# A minibinder interface with a GIY-YIG domain-containing protein

## The starting design

The target is a GIY-YIG domain-containing protein from Gammaproteobacteria, possibly a single domain of it.

Target sequence: MTTALYKFREGIPVFEQAINQLFEARPFVLGEADPPTNIGVYALFYDGALKYIGEAKGRKGLRDRLLSKHLSGDDNHTMQRVFMSKYPDRTDRRNFIKKNVSAKWLVMECPDTVSAVERLLIWALKPEWNNT

The starting design is a helical minibinder of 69 residues.

Starting sequence: QSSEELKAKVRAALKKVTKAVDTSTEAEFIAWAKQNGLVYEFYQNDMRVLNKDGVEGLAKALGVKAVKQ

In silico complex, binder last:
Amino acid sequence: MTTALYKFREGIPVFEQAINQLFEARPFVLGEADPPTNIGVYALFYDGALKYIGEAKGRKGLRDRLLSKHLSGDDNHTMQRVFMSKYPDRTDRRNFIKKNVSAKWLVMECPDTVSAVERLLIWALKPEWNNT
Amino acid sequence: QSSEELKAKVRAALKKVTKAVDTSTEAEFIAWAKQNGLVYEFYQNDMRVLNKDGVEGLAKALGVKAVKQ
């Protein structure tokens, strides 16, 4: 086993612990969520199911991603497109999302770890909205 | 979907990854990861990283310190 493969193997338990922490987090509907500006990973839930896994690595971190990009941004992003046909009016769509979509998140320190956790979660769980 | 169901699915996926790691050379594991969609071609340069430093890139992303022996 090469050094690189050995290092990856040793990281799997750390990765599993991060994922457990994410899913054990308290959920907040987006209209009541107050995410921090830290970087991290997040999960979106709708209709009792996990629908989306995402990452936040930019300025204003999780807050920007959850409250700006998904709620009010021009985010070709999955959530806006998912509800466009049922709620074509932007204000109605935003209000529906705020009341009906909830988030869990995990604050992280390393952007590379954020990307790795997001990728593995999408691979393992294949959330419906990540394919939209 | 409960938290326990989601965690169980992730554990099952991680067991597949661990088995692939334990039974593969580095080149075989990288090929397995590509074939199984664990790593993607999101950027033109991702494949170069995955082919040479791909496993190290994944290990670095998981925050595992290098141990030289």
């Amino acid at each position: 086993m090469t050094t690189a493969l050995y290092k990856f193997r040793e990281g799997i338990p750390v990765f599993e612990q991060a994922i457990n922490q994410l899913f054990e987090a308290r959920p907040f509907v987006l209209g009541e969520a107050d995410p921090p500006t830290n970087i991290g990973v997040y999960a979106l839930f709708y209709d009792g199911a996990l629908k989306y896994i995402g990452e936040a690595k930019g300025r204003k971190g999780l807050r920007d991603r959850l409250l700006s990009k998904h709620l009010s941004g021009d985010d070709n992003h999955t959530m806006q497109r998912v509800f466009m046909s049922k709620y074509p009016d932007r204000t109605d769509r935003r209000n529906f999302i705020k009341k009906n979509v909830s988030a869990k998140w995990l604050v992280m320190e390393c952007p590379d770890t954020v990307s790795a956790v997001e990728r593995l979660l999408i691979w393992a769980l294949k959330p419906e909205w990540n394919n939209t | 979907q409960s938290s326990e169901e989601l965690k169980a699915k992730v554990r099952a996926a991680l067991k597949k990854v661990t088995k692939a790691v334990d039974t593969s050379t580095e080149a075989e594991f990288i090929a397995w990861a590509k074939q199984n969609g664990l790593v993607y071609e999101f950027y033109q340069n991702d494949m170069r990283v995955l082919n040479k430093d791909g496993v190290e890139g994944l290990a670095k992303a998981l925050g595992v310190k290098a141990v030289k022996q």

Binder helix 1 lies along a largely helical surface of the target. Its Leu6, Val10, Leu14 and Val17 cover a nonpolar strip that includes target Phe23, Leu125, Ile19, Leu120 and Trp123, while its Lys7 and Asp22 form salt bridges with target Glu24 and Arg9. Helices 2 and 4 gather around target Leu5 and Phe8, and helix 3 rests against target Arg119.

All structures and binding effects here are computed, not measured, and may be mistaken. Each candidate is built on, and compared with, the best design so far, called the parent.

## Helix 1 and the C-terminal region

A66L is predicted to leave the stability of the complex about the same. Neither alanine nor leucine at this binder loop position holds a steady contact with the target, so the added bulk appears to have nothing to cover. The starting design remains the parent.

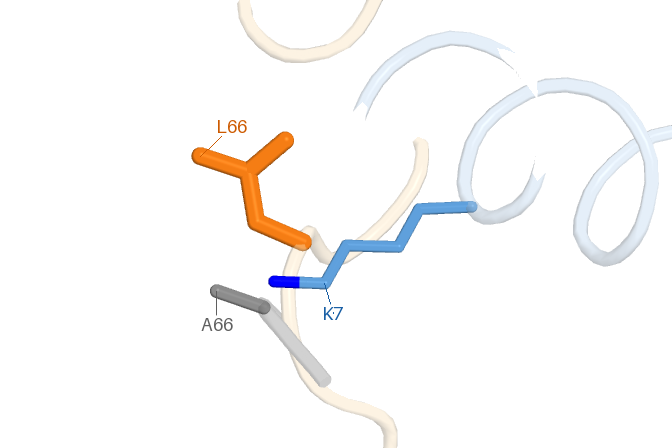
A66L near target Lys7, with the old binder laid onto the new pose; in the close-ups, old side chains are gray, new ones orange and target residues blue. The close-ups each come from a single predicted structure, whose polar contacts are dashed; the text counts only contacts that most of the models share.

Together, S24A and E56R are predicted to destabilize the complex and are dropped. Binder loop position 24 only grazes target Leu5 in either form. In helix 4, Glu56 lies against target Ala4, whereas arginine finds no steady partner. The pose shifts and binder Trp32 and Leu62 leave target Trp123 and Phe8, which may account for the cost.

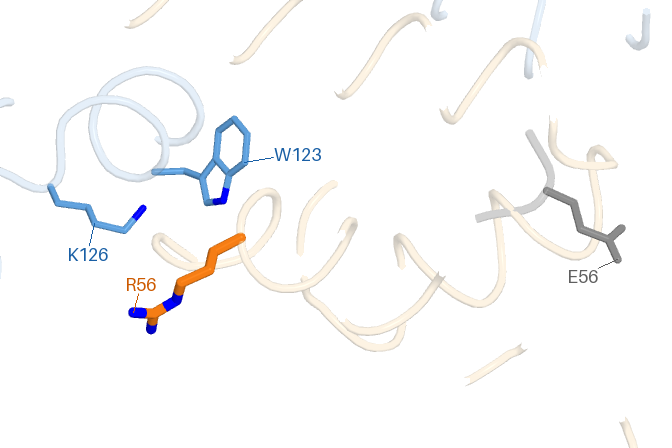
E56R with target Trp123 and Lys126, the old binder laid onto the new pose.

The helix 1 pair K9L and A13V also destabilizes the modelled complex and is discarded. Position 9 still meets target Leu125, and position 13 still meets target Trp123 and Ala124. Elsewhere, binder Leu6, Trp32 and Leu62 lose nonpolar contacts, suggesting that the new side chains disturb the fit without reaching new partners.

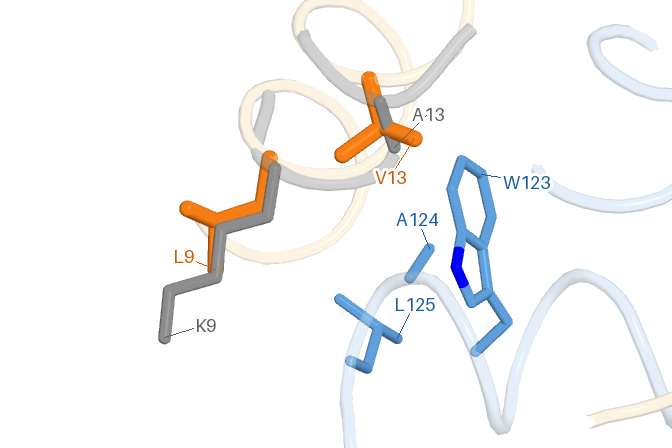
A13V and K9L beside target Trp123, Ala124 and Leu125.

For K7T with L14R, both in helix 1, the prediction is a less stable complex, so the parent stays. Threonine gives up the salt bridge from binder Lys7 to target Glu24. Arg14 gains one with target Glu16 but lacks the leucine's contact with target Leu120, and the pose moves. The new ion pair may be poor compensation for lost nonpolar packing, though the two changes cannot be separated.

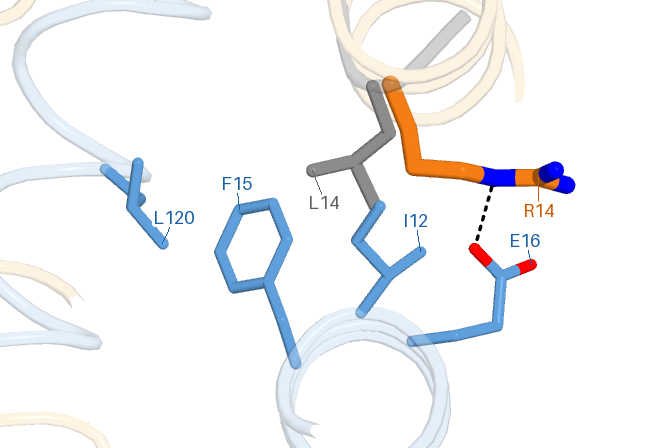
L14R among target Ile12, Phe15, Glu16 and Leu120.

## Helix 2 and the loop into helix 3

F29Y with Y40D is predicted to stabilize the complex, and this candidate becomes the parent. In helix 2, Tyr29 keeps the phenylalanine's contact with target Leu5 but not with Phe8. In helix 3, Asp40 abandons the tyrosine's contact with target Arg119. These local losses do not explain the gain. It may come from the shifted pose, in which binder Val10 reaches target Leu121 and binder Arg11 hydrogen-bonds to target Asn20.

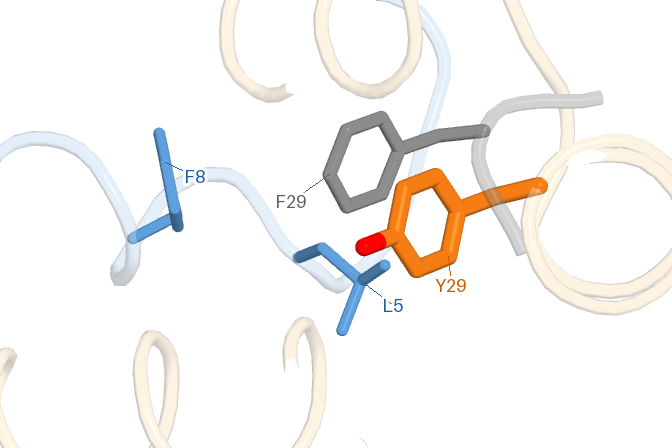
F29Y beside target Leu5 and Phe8.

L38S alone brings a large predicted stabilization and is carried forward. The leucine in this binder loop leans on target Trp123, whereas serine lies against target Arg119 and hydrogen-bonds to its backbone. The pose shifts again, bringing binder Leu14 onto target Ile12 and binder Val21 onto target Arg9. A small polar side chain plausibly helps the binder settle into this arrangement.

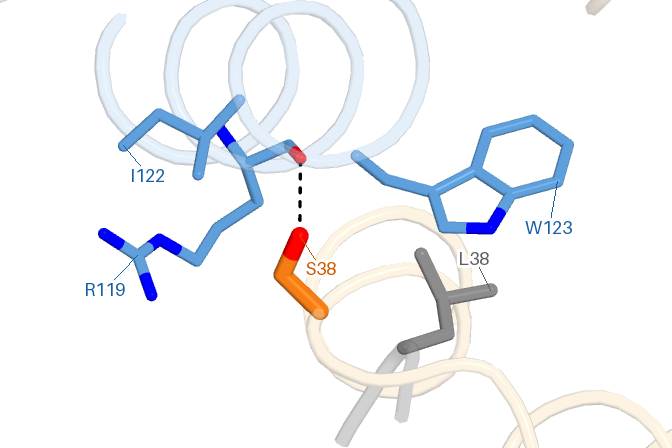
L38S with target Arg119, Ile122 and Trp123.

Combining the reversal S38L with A61K leaves computed stability essentially unchanged, and the parent keeps Ser38. Leucine trades the hydrogen bond to target Arg119 for packing against target Leu120 and Trp123. In helix 4, Lys61 retains the alanine's backbone hydrogen bond with target Glu109, touches target Cys110 and adds a backbone hydrogen bond with target Thr113. Either the lysine compensates, or serine is not essential in this pose.

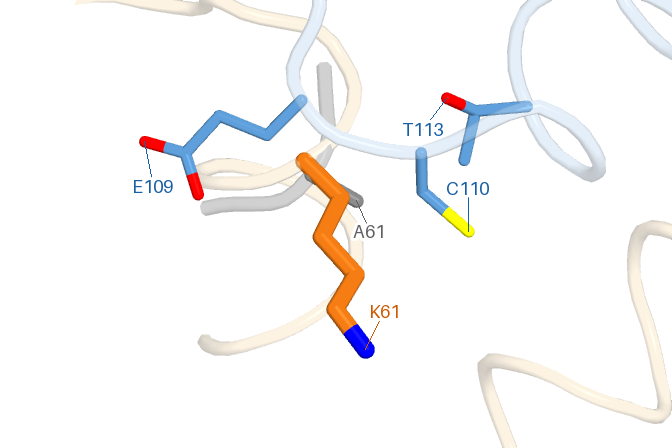
A61K next to target Glu109, Cys110 and Thr113.

N36F and Q69I are predicted to destabilize the complex severely and are not kept. Binder loop residue Asn36 has a backbone hydrogen bond with target Trp123, whereas phenylalanine makes no steady contact. Terminal position 69 stays clear of the target in both forms. The pose shifts, and helix 1 loses contacts with target Ile12 and Arg9. The loop change is the likelier cause, but it is not tested alone.

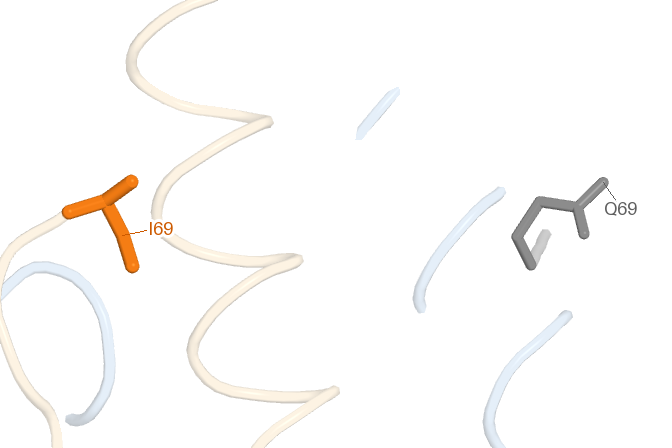
Q69I, with the old binder laid onto the new pose and no target residue close enough to draw.

## Helix 4 and the opposite side of the interface

Predicted stability is much the same after L58Q, which is not adopted. In the parent, this helix 4 leucine covers target Gly11, Val14 and Phe15. Glutamine keeps Gly11 and Phe15, suggesting that its methylene groups can supply some of the same packing.

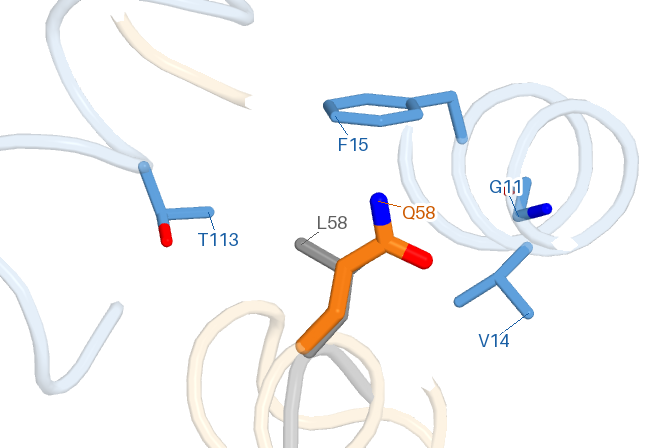
L58Q among target Gly11, Val14, Phe15 and Thr113.

Strong destabilization is predicted for N36W with V64S, and both are discarded. Trp36 rests on target Trp123 but lacks the asparagine's backbone hydrogen bond. In the binder's C-terminal loop, Val64 covers target Gln17 and Ala18, while serine only brushes target Glu10 and Val14. Helix 1 again loses contacts with target Ile12 and Arg9. Both aromatic replacements at position 36 thus accompany large losses, although the loss of valine packing may also matter.

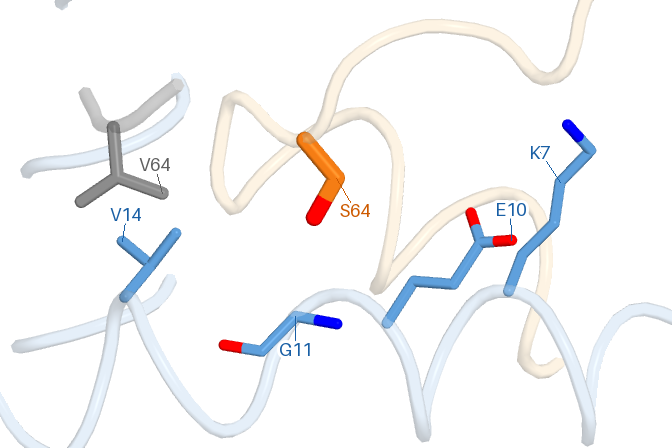
V64S with target Lys7, Glu10, Gly11 and Val14, the old binder laid onto the new pose.

K7G neither stabilizes nor destabilizes the modelled complex appreciably, so the parent stands. Glycine removes the helix 1 salt bridge to target Glu24 and hardly reaches target Asn20, while binder Ser3 and Val10 pick up packing. The salt bridge appears dispensable here, which points toward L14R as the costlier half of the earlier K7T and L14R pair, though that had a different parent.

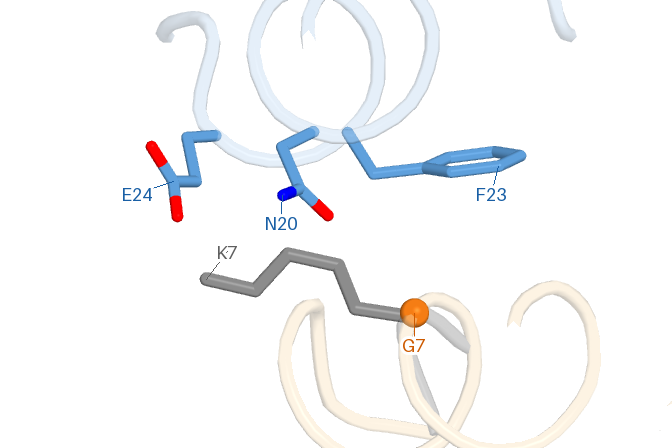
K7G beside target Asn20, Phe23 and Glu24.

With K16M and Y29V, the complex is predicted to be far less stable, and neither change is retained. Helix 1 position 16 goes from grazing target Trp123 to no steady contact. In the current parent, Tyr29 of helix 2 spans target Leu5 and Phe8, but valine reaches only Leu5, and the pose shifts. Removing an aromatic ring from this nonpolar patch is a plausible cause.

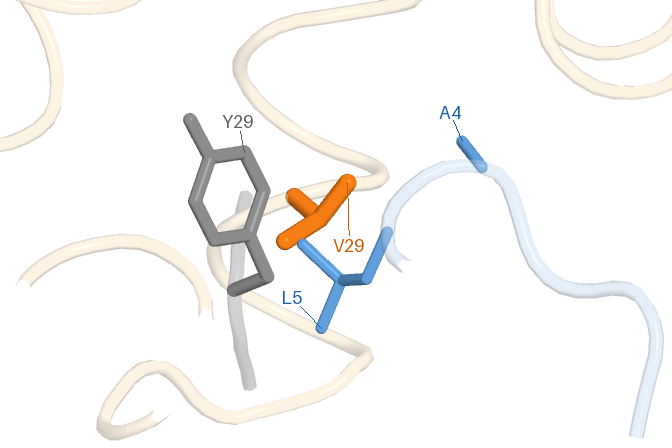
Y29V near target Ala4 and Leu5, the old binder laid onto the new pose.

L14K paired with V55T sharply destabilizes the computed complex and is set aside. In helix 1, Leu14 fits among target Ile12, Glu16 and Leu120, whereas lysine just brushes Glu16. Binder Arg11 also loses its salt bridge to that glutamate. In helix 4, Thr55 lacks the valine's contact with target Glu10. As with L14R, a charge appears ill suited to the largely nonpolar site of position 14, though neither change is isolated.

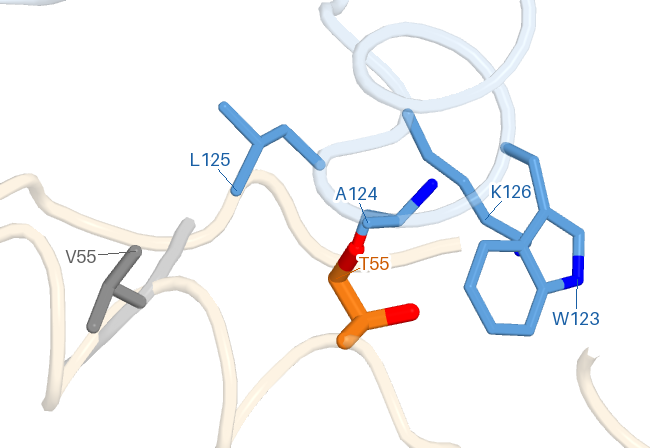
V55T with target Trp123, Ala124, Leu125 and Lys126, the old binder laid onto the new pose.

## Helix 3 and the flanking contacts

Y29F with D46S is predicted to stabilize the complex and gives the new parent. The partners stay the same: target Leu5 and Phe8 for position 29 in helix 2, and target Phe8 and Phe15 for position 46 in helix 3. The gain may instead reflect lower desolvation costs, since the changes remove a hydroxyl and a negative charge from nonpolar surroundings. Their separate shares are unknown.

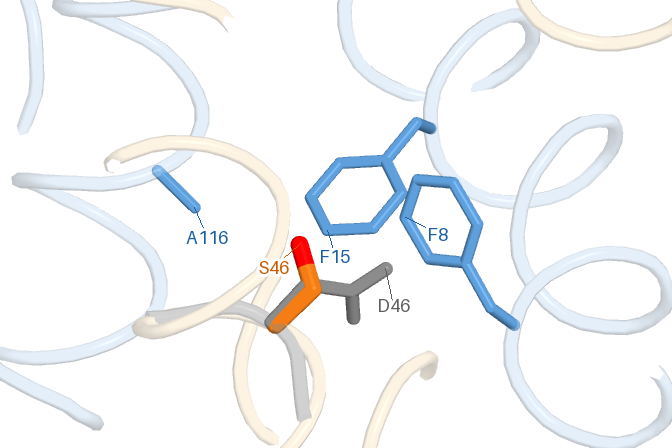
D46S with target Phe8, Phe15 and Ala116.

The helix 1 changes K7R and D22Q have no clear effect on predicted stability and are not taken up. Arg7 preserves the salt bridge to target Glu24 and adds contact with target Phe23. Gln22 stays against target Arg9 without the aspartate's salt bridge, so that ion pair also seems replaceable.

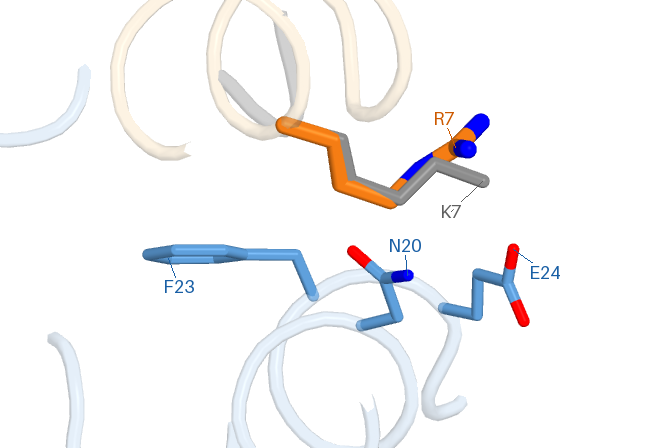
K7R beside target Asn20, Phe23 and Glu24.

The modelled complex is about as stable with F42Y and K60V as without them, and the parent is retained. In helix 3, Tyr42 occupies the phenylalanine's site among target Phe8, Phe15, Ala116 and Leu120, suggesting that either ring serves. Helix 4 position 60 scarcely reaches target Glu109 in either form.

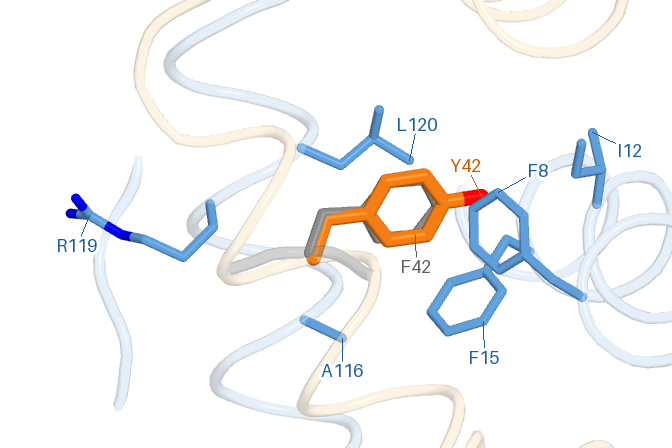
F42Y among target Phe8, Ile12, Phe15, Ala116, Arg119 and Leu120.

V49A with L62Q likewise leaves predicted stability level and is not carried forward. Helix 3 position 49 switches from target Thr113 to Asp112. In helix 4, Gln62 keeps the leucine's contacts with target Ala18 and Met108 but loses Val14, Phe15 and Thr113. New hydrogen bonds to target Gln21 and the backbone of target Val107 may offset that loss.

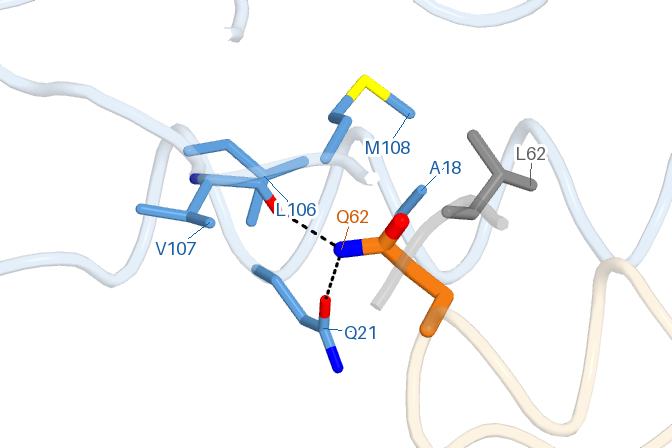
L62Q with target Ala18, Gln21, Leu106, Val107 and Met108, the old binder laid onto the new pose.

E41K and A59M produce little net change in computed stability, leaving the parent in place. In helix 3, Lys41 replaces a salt bridge to target Arg119 with a close like charge, and binder Asn36 and Ser38 lose their hydrogen bonds to the target. In helix 4, Met59 packs against target Val14, which alanine only grazes. That packing may compensate, or these polar contacts may contribute little individually.

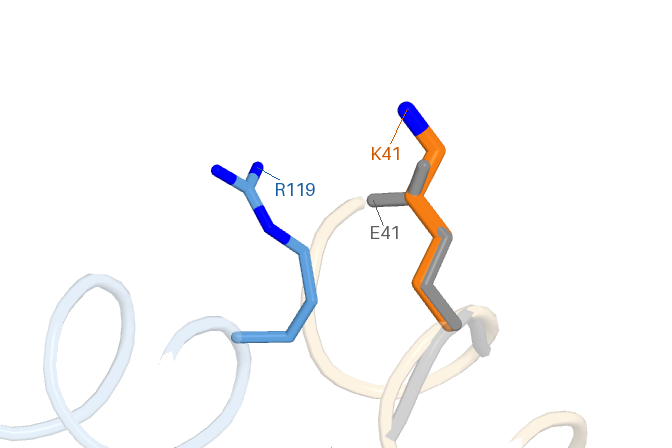
E41K next to target Arg119.

## The complete interface

The best design overall is the Y29F and D46S candidate. It differs from the start by L38S, Y40D and D46S, with Phe29 restored. It is predicted to form a far more stable complex than the starting design, and its interface is modelled with confidence.

Final sequence: QSSEELKAKVRAALKKVTKAVDTSTEAEFIAWAKQNGSVDEFYQNSMRVLNKDGVEGLAKALGVKAVKQ

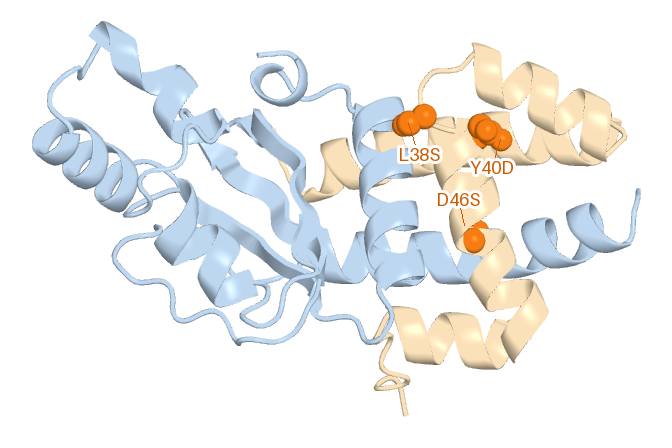
The final complex, with the target pale blue, the binder pale orange and side chains that differ from the start as orange spheres.

## What the target wants from a binder

The predictions favor broad nonpolar coverage. Binder Leu6, Val10, Ala13, Leu14 and Val17 follow the strip from target Phe23 and Leu125 to Leu120 and Trp123. Aromatic rings at binder positions 29 and 42 meet target Phe8, with the latter also reaching Phe15. Binder Leu58, Leu62 and Val64 cover the surface around target Val14 and Ala18, where glutamine is tolerated at 58 or 62.

The favored polar residues are serine at binder position 46, against the target's phenylalanines, and Asn36 and Ser38 in the loop beside target Trp123 and Arg119. Ser38 is the only gain traced to a single change, though leucine is tolerated there alongside Lys61. Asp40 belongs to the favored combination without a steady target contact. The salt bridges from binder positions 7, 22 and 41 each appear negotiable.

On the evidence of paired changes, the predictions argue against a positive charge at binder position 14, a large aromatic at 36, valine in place of the ring at 29, and the combinations of Leu9 with Val13 and Ala24 with Arg56.